Mutational analysis of a minibinder against a Microgenomates phosphoesterase

The target was a phosphoesterase from the Microgenomates group: MRTLVISDSHGHIANLKHIMGFVKKYDISAVIHAGDWNTIESVKTVLEFGVPLYTVMGNADIDEGMEEYLTLNTKGFDRDFLKIEIDGRKIGIIHKALINDKRFESLDVLISGHYHSKEEKMVDFVKFVRPGAVINGVNFAIYETENNSIEFISEKYD

The starting binder was a 65-residue miniprotein: QEDPEDRAPRDFALALKAALEAEPDPELRNQARPHAMQQYFRRGPGPDLEQQARDLVEEYRRLAQ

Here is the predicted structure of the unmutated complex.
């Protein structure tokens, strides 16, 4: 199964729409967003594509009613740390990852945001991933559950 | 290089929400918001976040003309 991984979109609806246009091309079964949406409207934009969404909140998620909206309208949500299982893979989602957080020990992959740079590294058998920030362009990753692999995809606008 | 500390952008996002309340056009708000957030991340916090947010919204208005 392939999941689309994004974060830190900060209300950039145009970039979100562009990224979601790749769902069919990559045969995406779920979307993961690691927080900092800024607005409920940007979440609605992604949900309109009809793909299951898993997400957490970042510090810029300041819209009134954001937590309630995410609880009611997504496939999975936690304010701080969300642990899900897709195709036997244990996936953690958190906005800001601290390396020594004990909650990560049992995961195959930890997906985070906050920092806008891309990252893929192994720490104690856990793959740590940051997809890069949607606010900065068409930046996303594809997580493949079958082999626990990440592919980074970026497109720059002039 | 441009990940300043552990500060969340919460205070700037609030200042920007307040600045955008003066803009009645929802499309302009939706376009100005990502511009202002992106410029905040590039330039860092100014001494007055509310004024910085207003200035960045006005900057977008000039660019959109």

All structures and all effects of mutation were inferred by computation rather than measured.

The first step was A8->T/P34->T/F41->L. Binder A8 had no steady partner, P34 lay against target H12, and F41 against target H10 and H116. The combination was predicted to destabilize the complex severely. No reliable binding pose emerged, and no one mutation could be blamed.

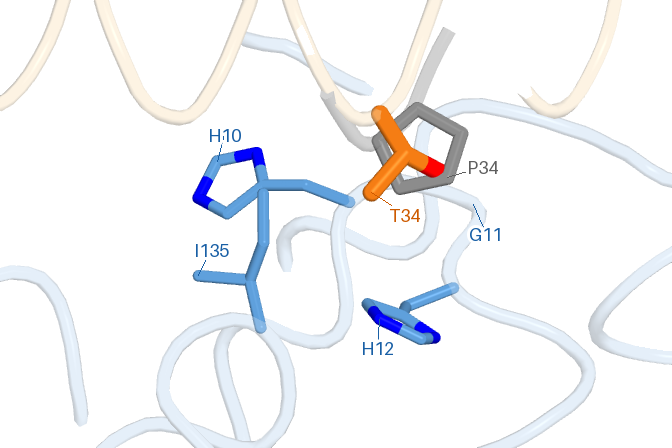
P34->T near target H10, G11, H12 and I135, with the old side chain in gray, the new one in orange and target residues in blue. Each close-up shows one of several predicted models, with close polar atoms joined by dashes; some don't hold up in repeat predictions, and the text doesn't count them.

D3->Y/A8->N/F41->S changed two of the same positions along with D3, which touched target Y115. The predicted effect was strongly negative, and the binder again could not be placed with confidence. Both steps had removed the F41 ring from its histidine neighbours, a possible common cause.

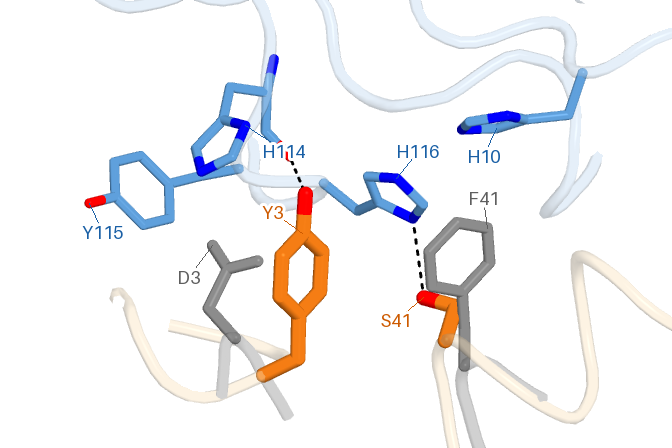
F41->S and D3->Y with target H10, H114, Y115 and H116.

P34->V altered only the second-helix residue facing target H12. It was predicted to stabilize the complex, and the variant became the current lead. Valine kept that contact, F41 reached target I135, and D6 gained a backbone hydrogen bond with target N59, although N30 lost its bond to target E41. Valine may have offered a similarly compact nonpolar surface while restoring the helical backbone amide that proline lacks.

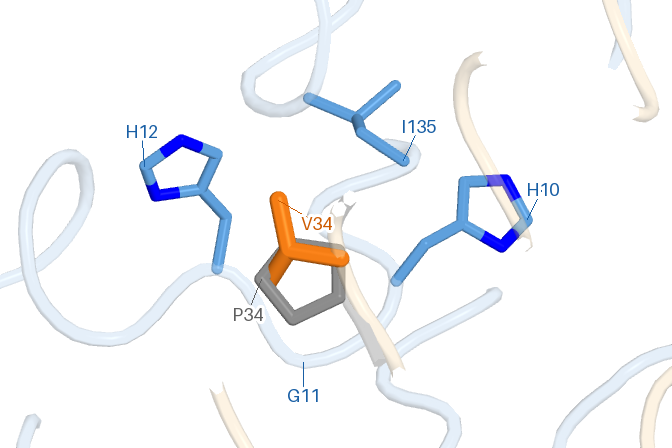
P34->V beside target H10, G11, H12 and I135.

In the first helix, P9->Y replaced a proline that only grazed target N59 and A60. It was expected to reduce affinity sharply. Tyrosine nevertheless lay against both residues and hydrogen-bonded to target H10 and D36. These added contacts did not explain the result, though the ring may have been too bulky for this polar site.

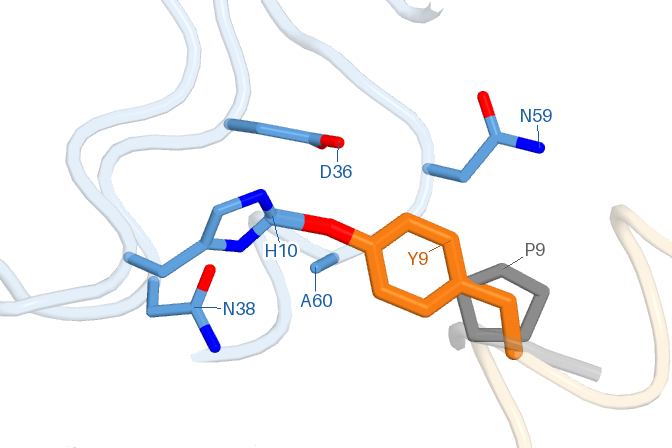
P9->Y among target H10, D36, N38, N59 and A60.

L14->F/V34->Y/Q38->V changed residues resting on target I62, H12 and I135, respectively, with Q38 also hydrogen-bonded to the I135 backbone. The predicted effect was large and negative, leaving no dependable pose. Crowding at binder position 34 and loss of the glutamine's bond were both plausible causes.

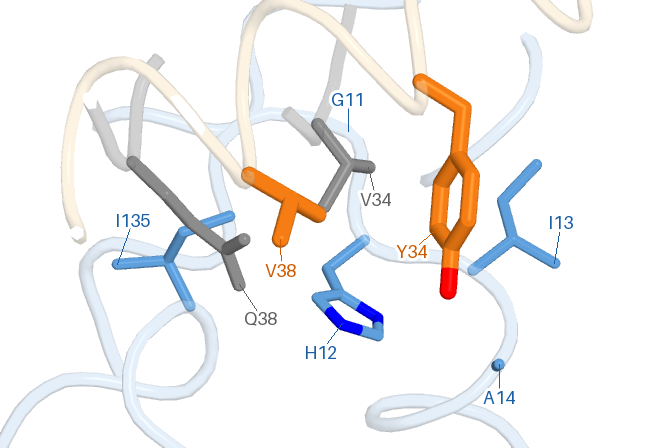
V34->Y and Q38->V with target G11, H12, I13, A14 and I135.

A13->F enlarged a first-helix residue that sat against target A60. This was predicted to destabilize the complex greatly. The ring met target N38 and I62, but probably needed more room than the close approach of this helix allowed.

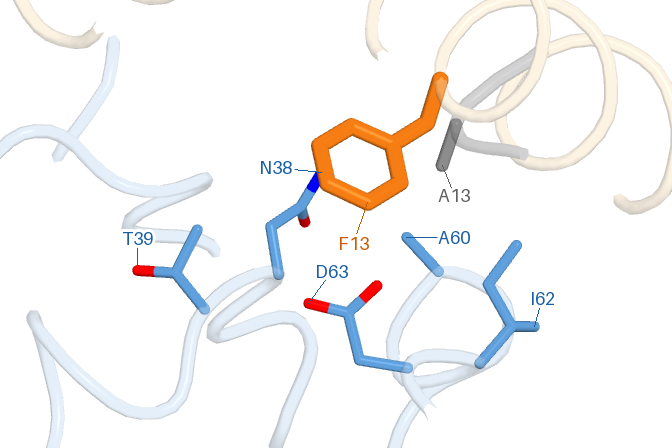
A13->F near target N38, T39, A60, I62 and D63.

Next came D6->Q/R10->E/L14->R. D6 had formed a salt bridge with target K96 and hydrogen bonds with target N59 and H114, while R10 and L14 leaned on target I62. The step was expected to reduce affinity. E10 and R14 still touched I62, but Q6 merely rested against N59. The lost polar bonds may have mattered, as may the exchange of leucine for a charged residue beside isoleucine.

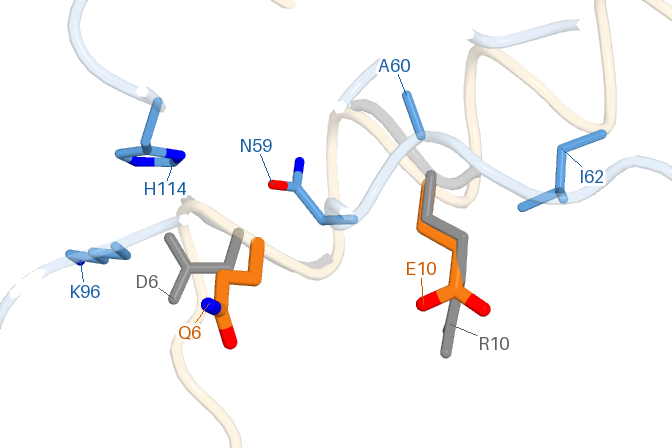
D6->Q and R10->E with target N59, A60, I62, K96 and H114.

In E5->R/A22->N/R33->W, only R33 had a steady partner, target T39. The predicted effect was positive, and all three mutations entered the current lead. W33 hydrogen-bonded to the backbone of target H10 and covered target G11, N38 and T39, while binder N30 and M37 gained contacts with target I13 and I135, respectively. Since R5 and N22 made no lasting contact, the broad indole ring with its NH donor was the likeliest contributor, though it was not tested alone.

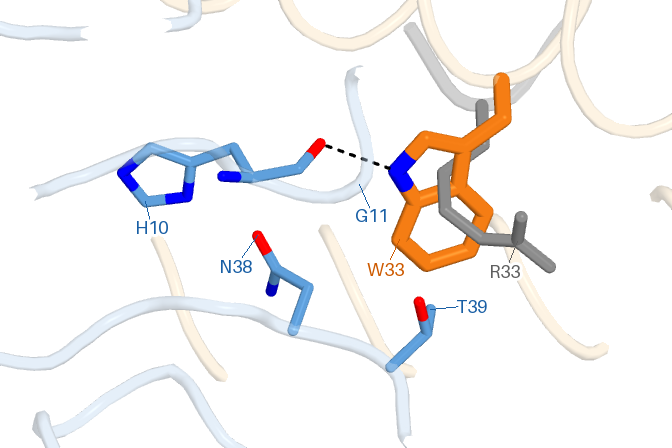
R33->W beside target H10, G11, N38 and T39.

R10->L/V34->H/F41->N changed the residues touching, in turn, target I62, target H12, and the patch formed by target H10, H116 and I135. It was predicted to destabilize the complex markedly, and no trustworthy pose was obtained. Polar side chains at binder positions 34 and 41 may have disrupted the nonpolar packing of the second helix.

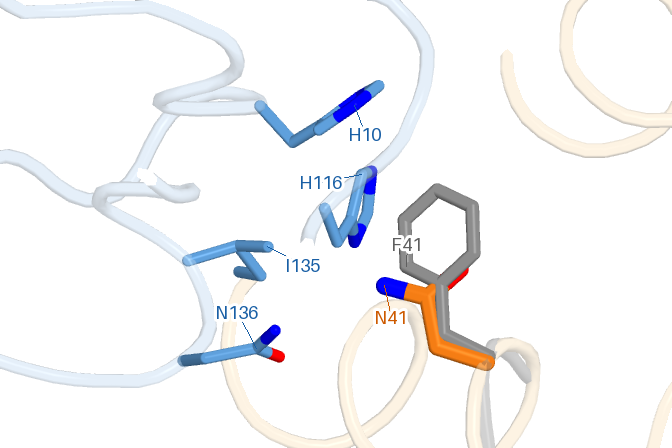
F41->N, laid onto the earlier design's pose, with target H10, H116, I135 and N136.

A13->Y/H35->F/Q38->R involved A13, now against target I62, H35, which had no steady partner, and Q38, bonded to target I135. A large reduction in affinity was expected. R38 preserved the glutamine's contacts and F35 stayed unengaged, whereas Y13 met target N38 and I62, and W33 lost target T39. The resemblance to A13->F suggested crowding at position 13.

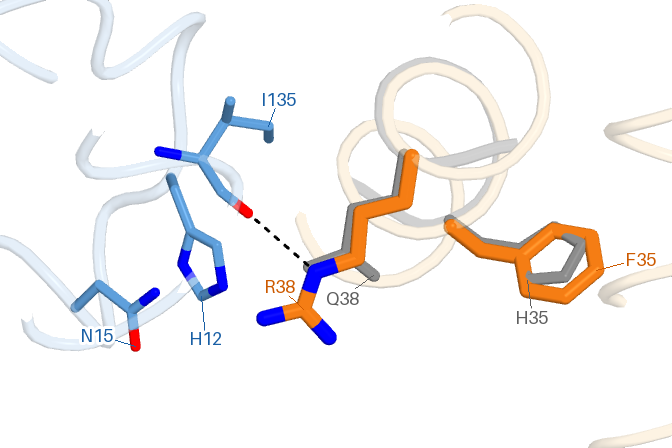
Q38->R and H35->F with target H12, N15 and I135.

P9->E changed the proline that lightly brushed target N59 and A60. It was expected to enhance affinity and was carried into the current lead. E9 lay against target A60 but also near the like charge of target D36, and M37 lost target I135, so the contacts did not account for the gain. Removing proline may have helped the helix, but the tyrosine result indicated that this alone was insufficient.

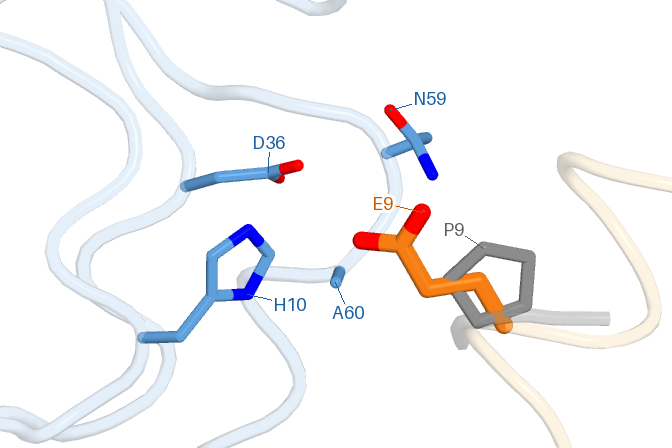
P9->E among target H10, D36, N59 and A60.

D3->P/E9->L/Q38->F replaced D3, by now salt-bridged to target K96, the new glutamate beside target A60, and the glutamine bonded to target I135. The predicted effect was strongly negative. L9 still touched A60, but P3 and F38 only skimmed the target, and D6 lost its bond to target H114. The combined loss of polar interactions was a likely cause.

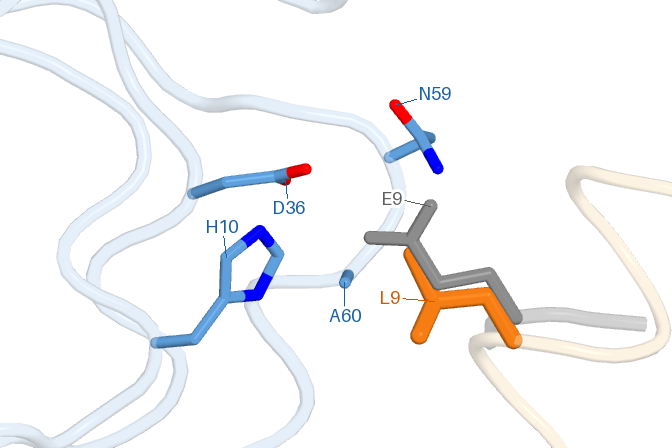
E9->L near target H10, D36, N59 and A60.

In E2->S/D3->Q/P26->N, E2 had no steady partner, D3 paired with target K96, and P26 just reached target E41. The step was predicted to destabilize the complex substantially. None of the new residues held a contact, which pointed tentatively to the lost salt bridge.

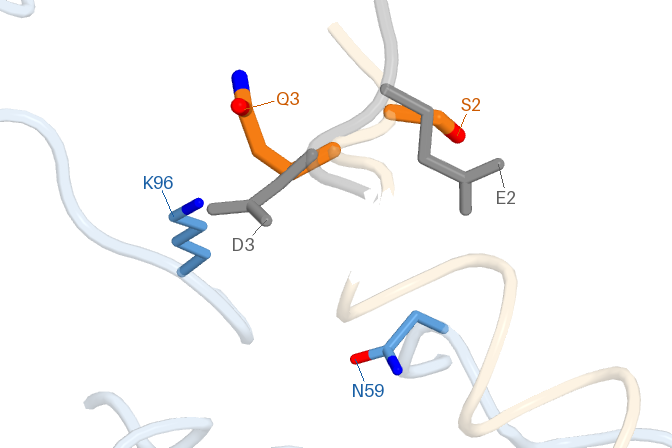
D3->Q and E2->S with target N59 and K96.

R10->Y exchanged an arginine lying on target I62. The predicted effect was essentially neutral, and the current lead was retained. Tyrosine kept the contact, although D6 lost its bond to target H114. The ring apparently served about as well as the aliphatic stem of arginine.

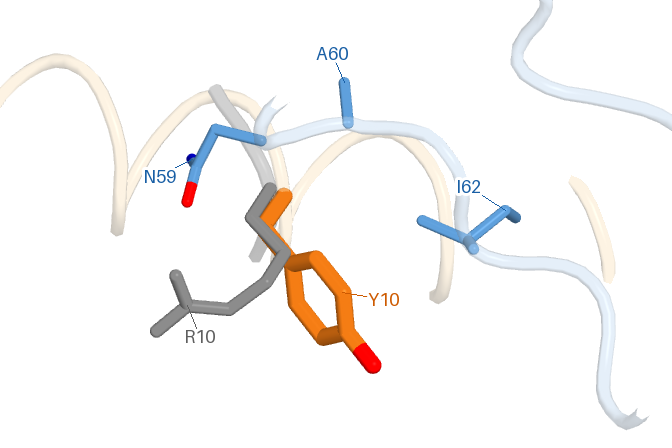
R10->Y beside target N59, A60 and I62.

D3->S/D6->F/N30->V removed both salt bridges to target K96, the bond from D6 to target H114, and that from N30 to the backbone of target G11. Affinity was expected to stay about the same, and the mutations were not kept. S3 was unengaged, F6 lay on target H114, Y115 and H116, and V30 retained target I13, while W33 lost target G11 and F41 lost target I135. Binder E2 took over the K96 salt bridge and bonded to H114 and Y115, which, with the new aromatic packing, may have offset the losses.

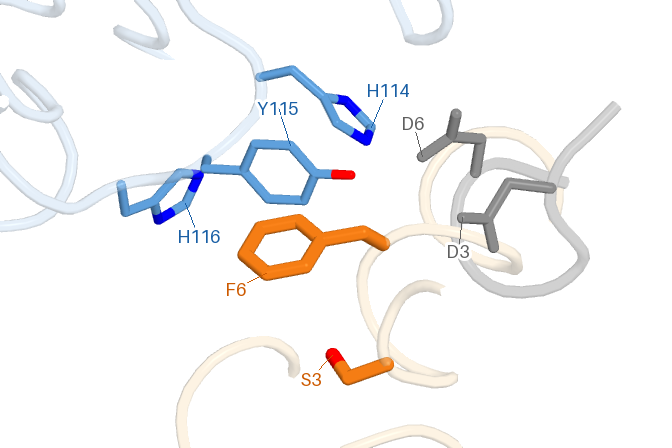
D6->F and D3->S, with the old binder laid onto the new pose, near target H114, Y115 and H116.

A13->M/K17->H/V34->Y altered two residues on target I62, of which K17 also paired with target D63, and the valine on target H12. It was predicted to destabilize the complex severely, and the pose became uncertain. Larger residues at binder positions 13 and 34 had accompanied earlier losses, suggesting crowding, perhaps compounded by removal of the lysine's charge.

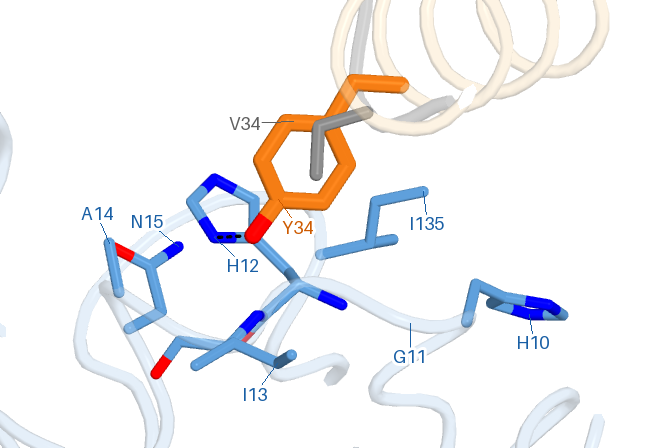
V34->Y with target H10 through N15 and I135.

F41->L, this time alone, replaced the ring lying on target H10, H116 and I135. It was expected to reduce affinity. Leucine kept H116 and I135 but lost H10, and new hydrogen bonds from binder E9 to target H10 and N59 did not make up the difference. A flat aromatic ring probably spanned the two histidines better.

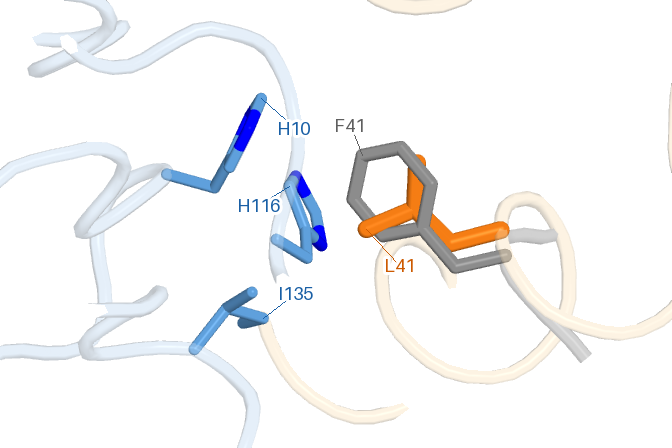
F41->L beside target H10, H116 and I135.

The best design overall carried E5->R/P9->E/A22->N/R33->W/P34->V and was predicted to form a far more stable complex than the starting binder, with a confidently modelled interface. Its sequence was: QEDPRDRAERDFALALKAALENEPDPELRNQAWVHAMQQYFRRGPGPDLEQQARDLVEEYRRLAQ

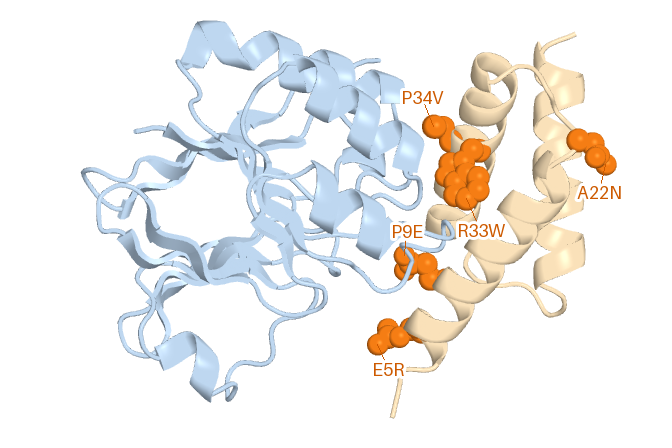
The whole final complex, with the target in pale blue, the binder in pale orange and side chains that differ from the start as orange spheres.

Taken together, the predictions favored a second helix with tryptophan at position 33 against target H10, G11, N38 and T39, a compact valine at 34 on target H12, a hydrogen-bond donor at 38 for the backbone of target I135, and phenylalanine at 41 across target H10 and H116. In and before the first helix, they favored glutamate at 9, alanine at 13 and an acidic residue within reach of target K96. Binder positions 10, 14 and 17 supplied hydrocarbon surface around target I62, with arginine or tyrosine accepted at 10 and lysine at 17 also pairing with target D63. Single mutations argued against tyrosine at 9, phenylalanine at 13 and leucine at 41. Combined mutations argued, less directly, against large or polar residues at 34, nonpolar residues at 38, and giving up a salt bridge to target K96 without a replacement.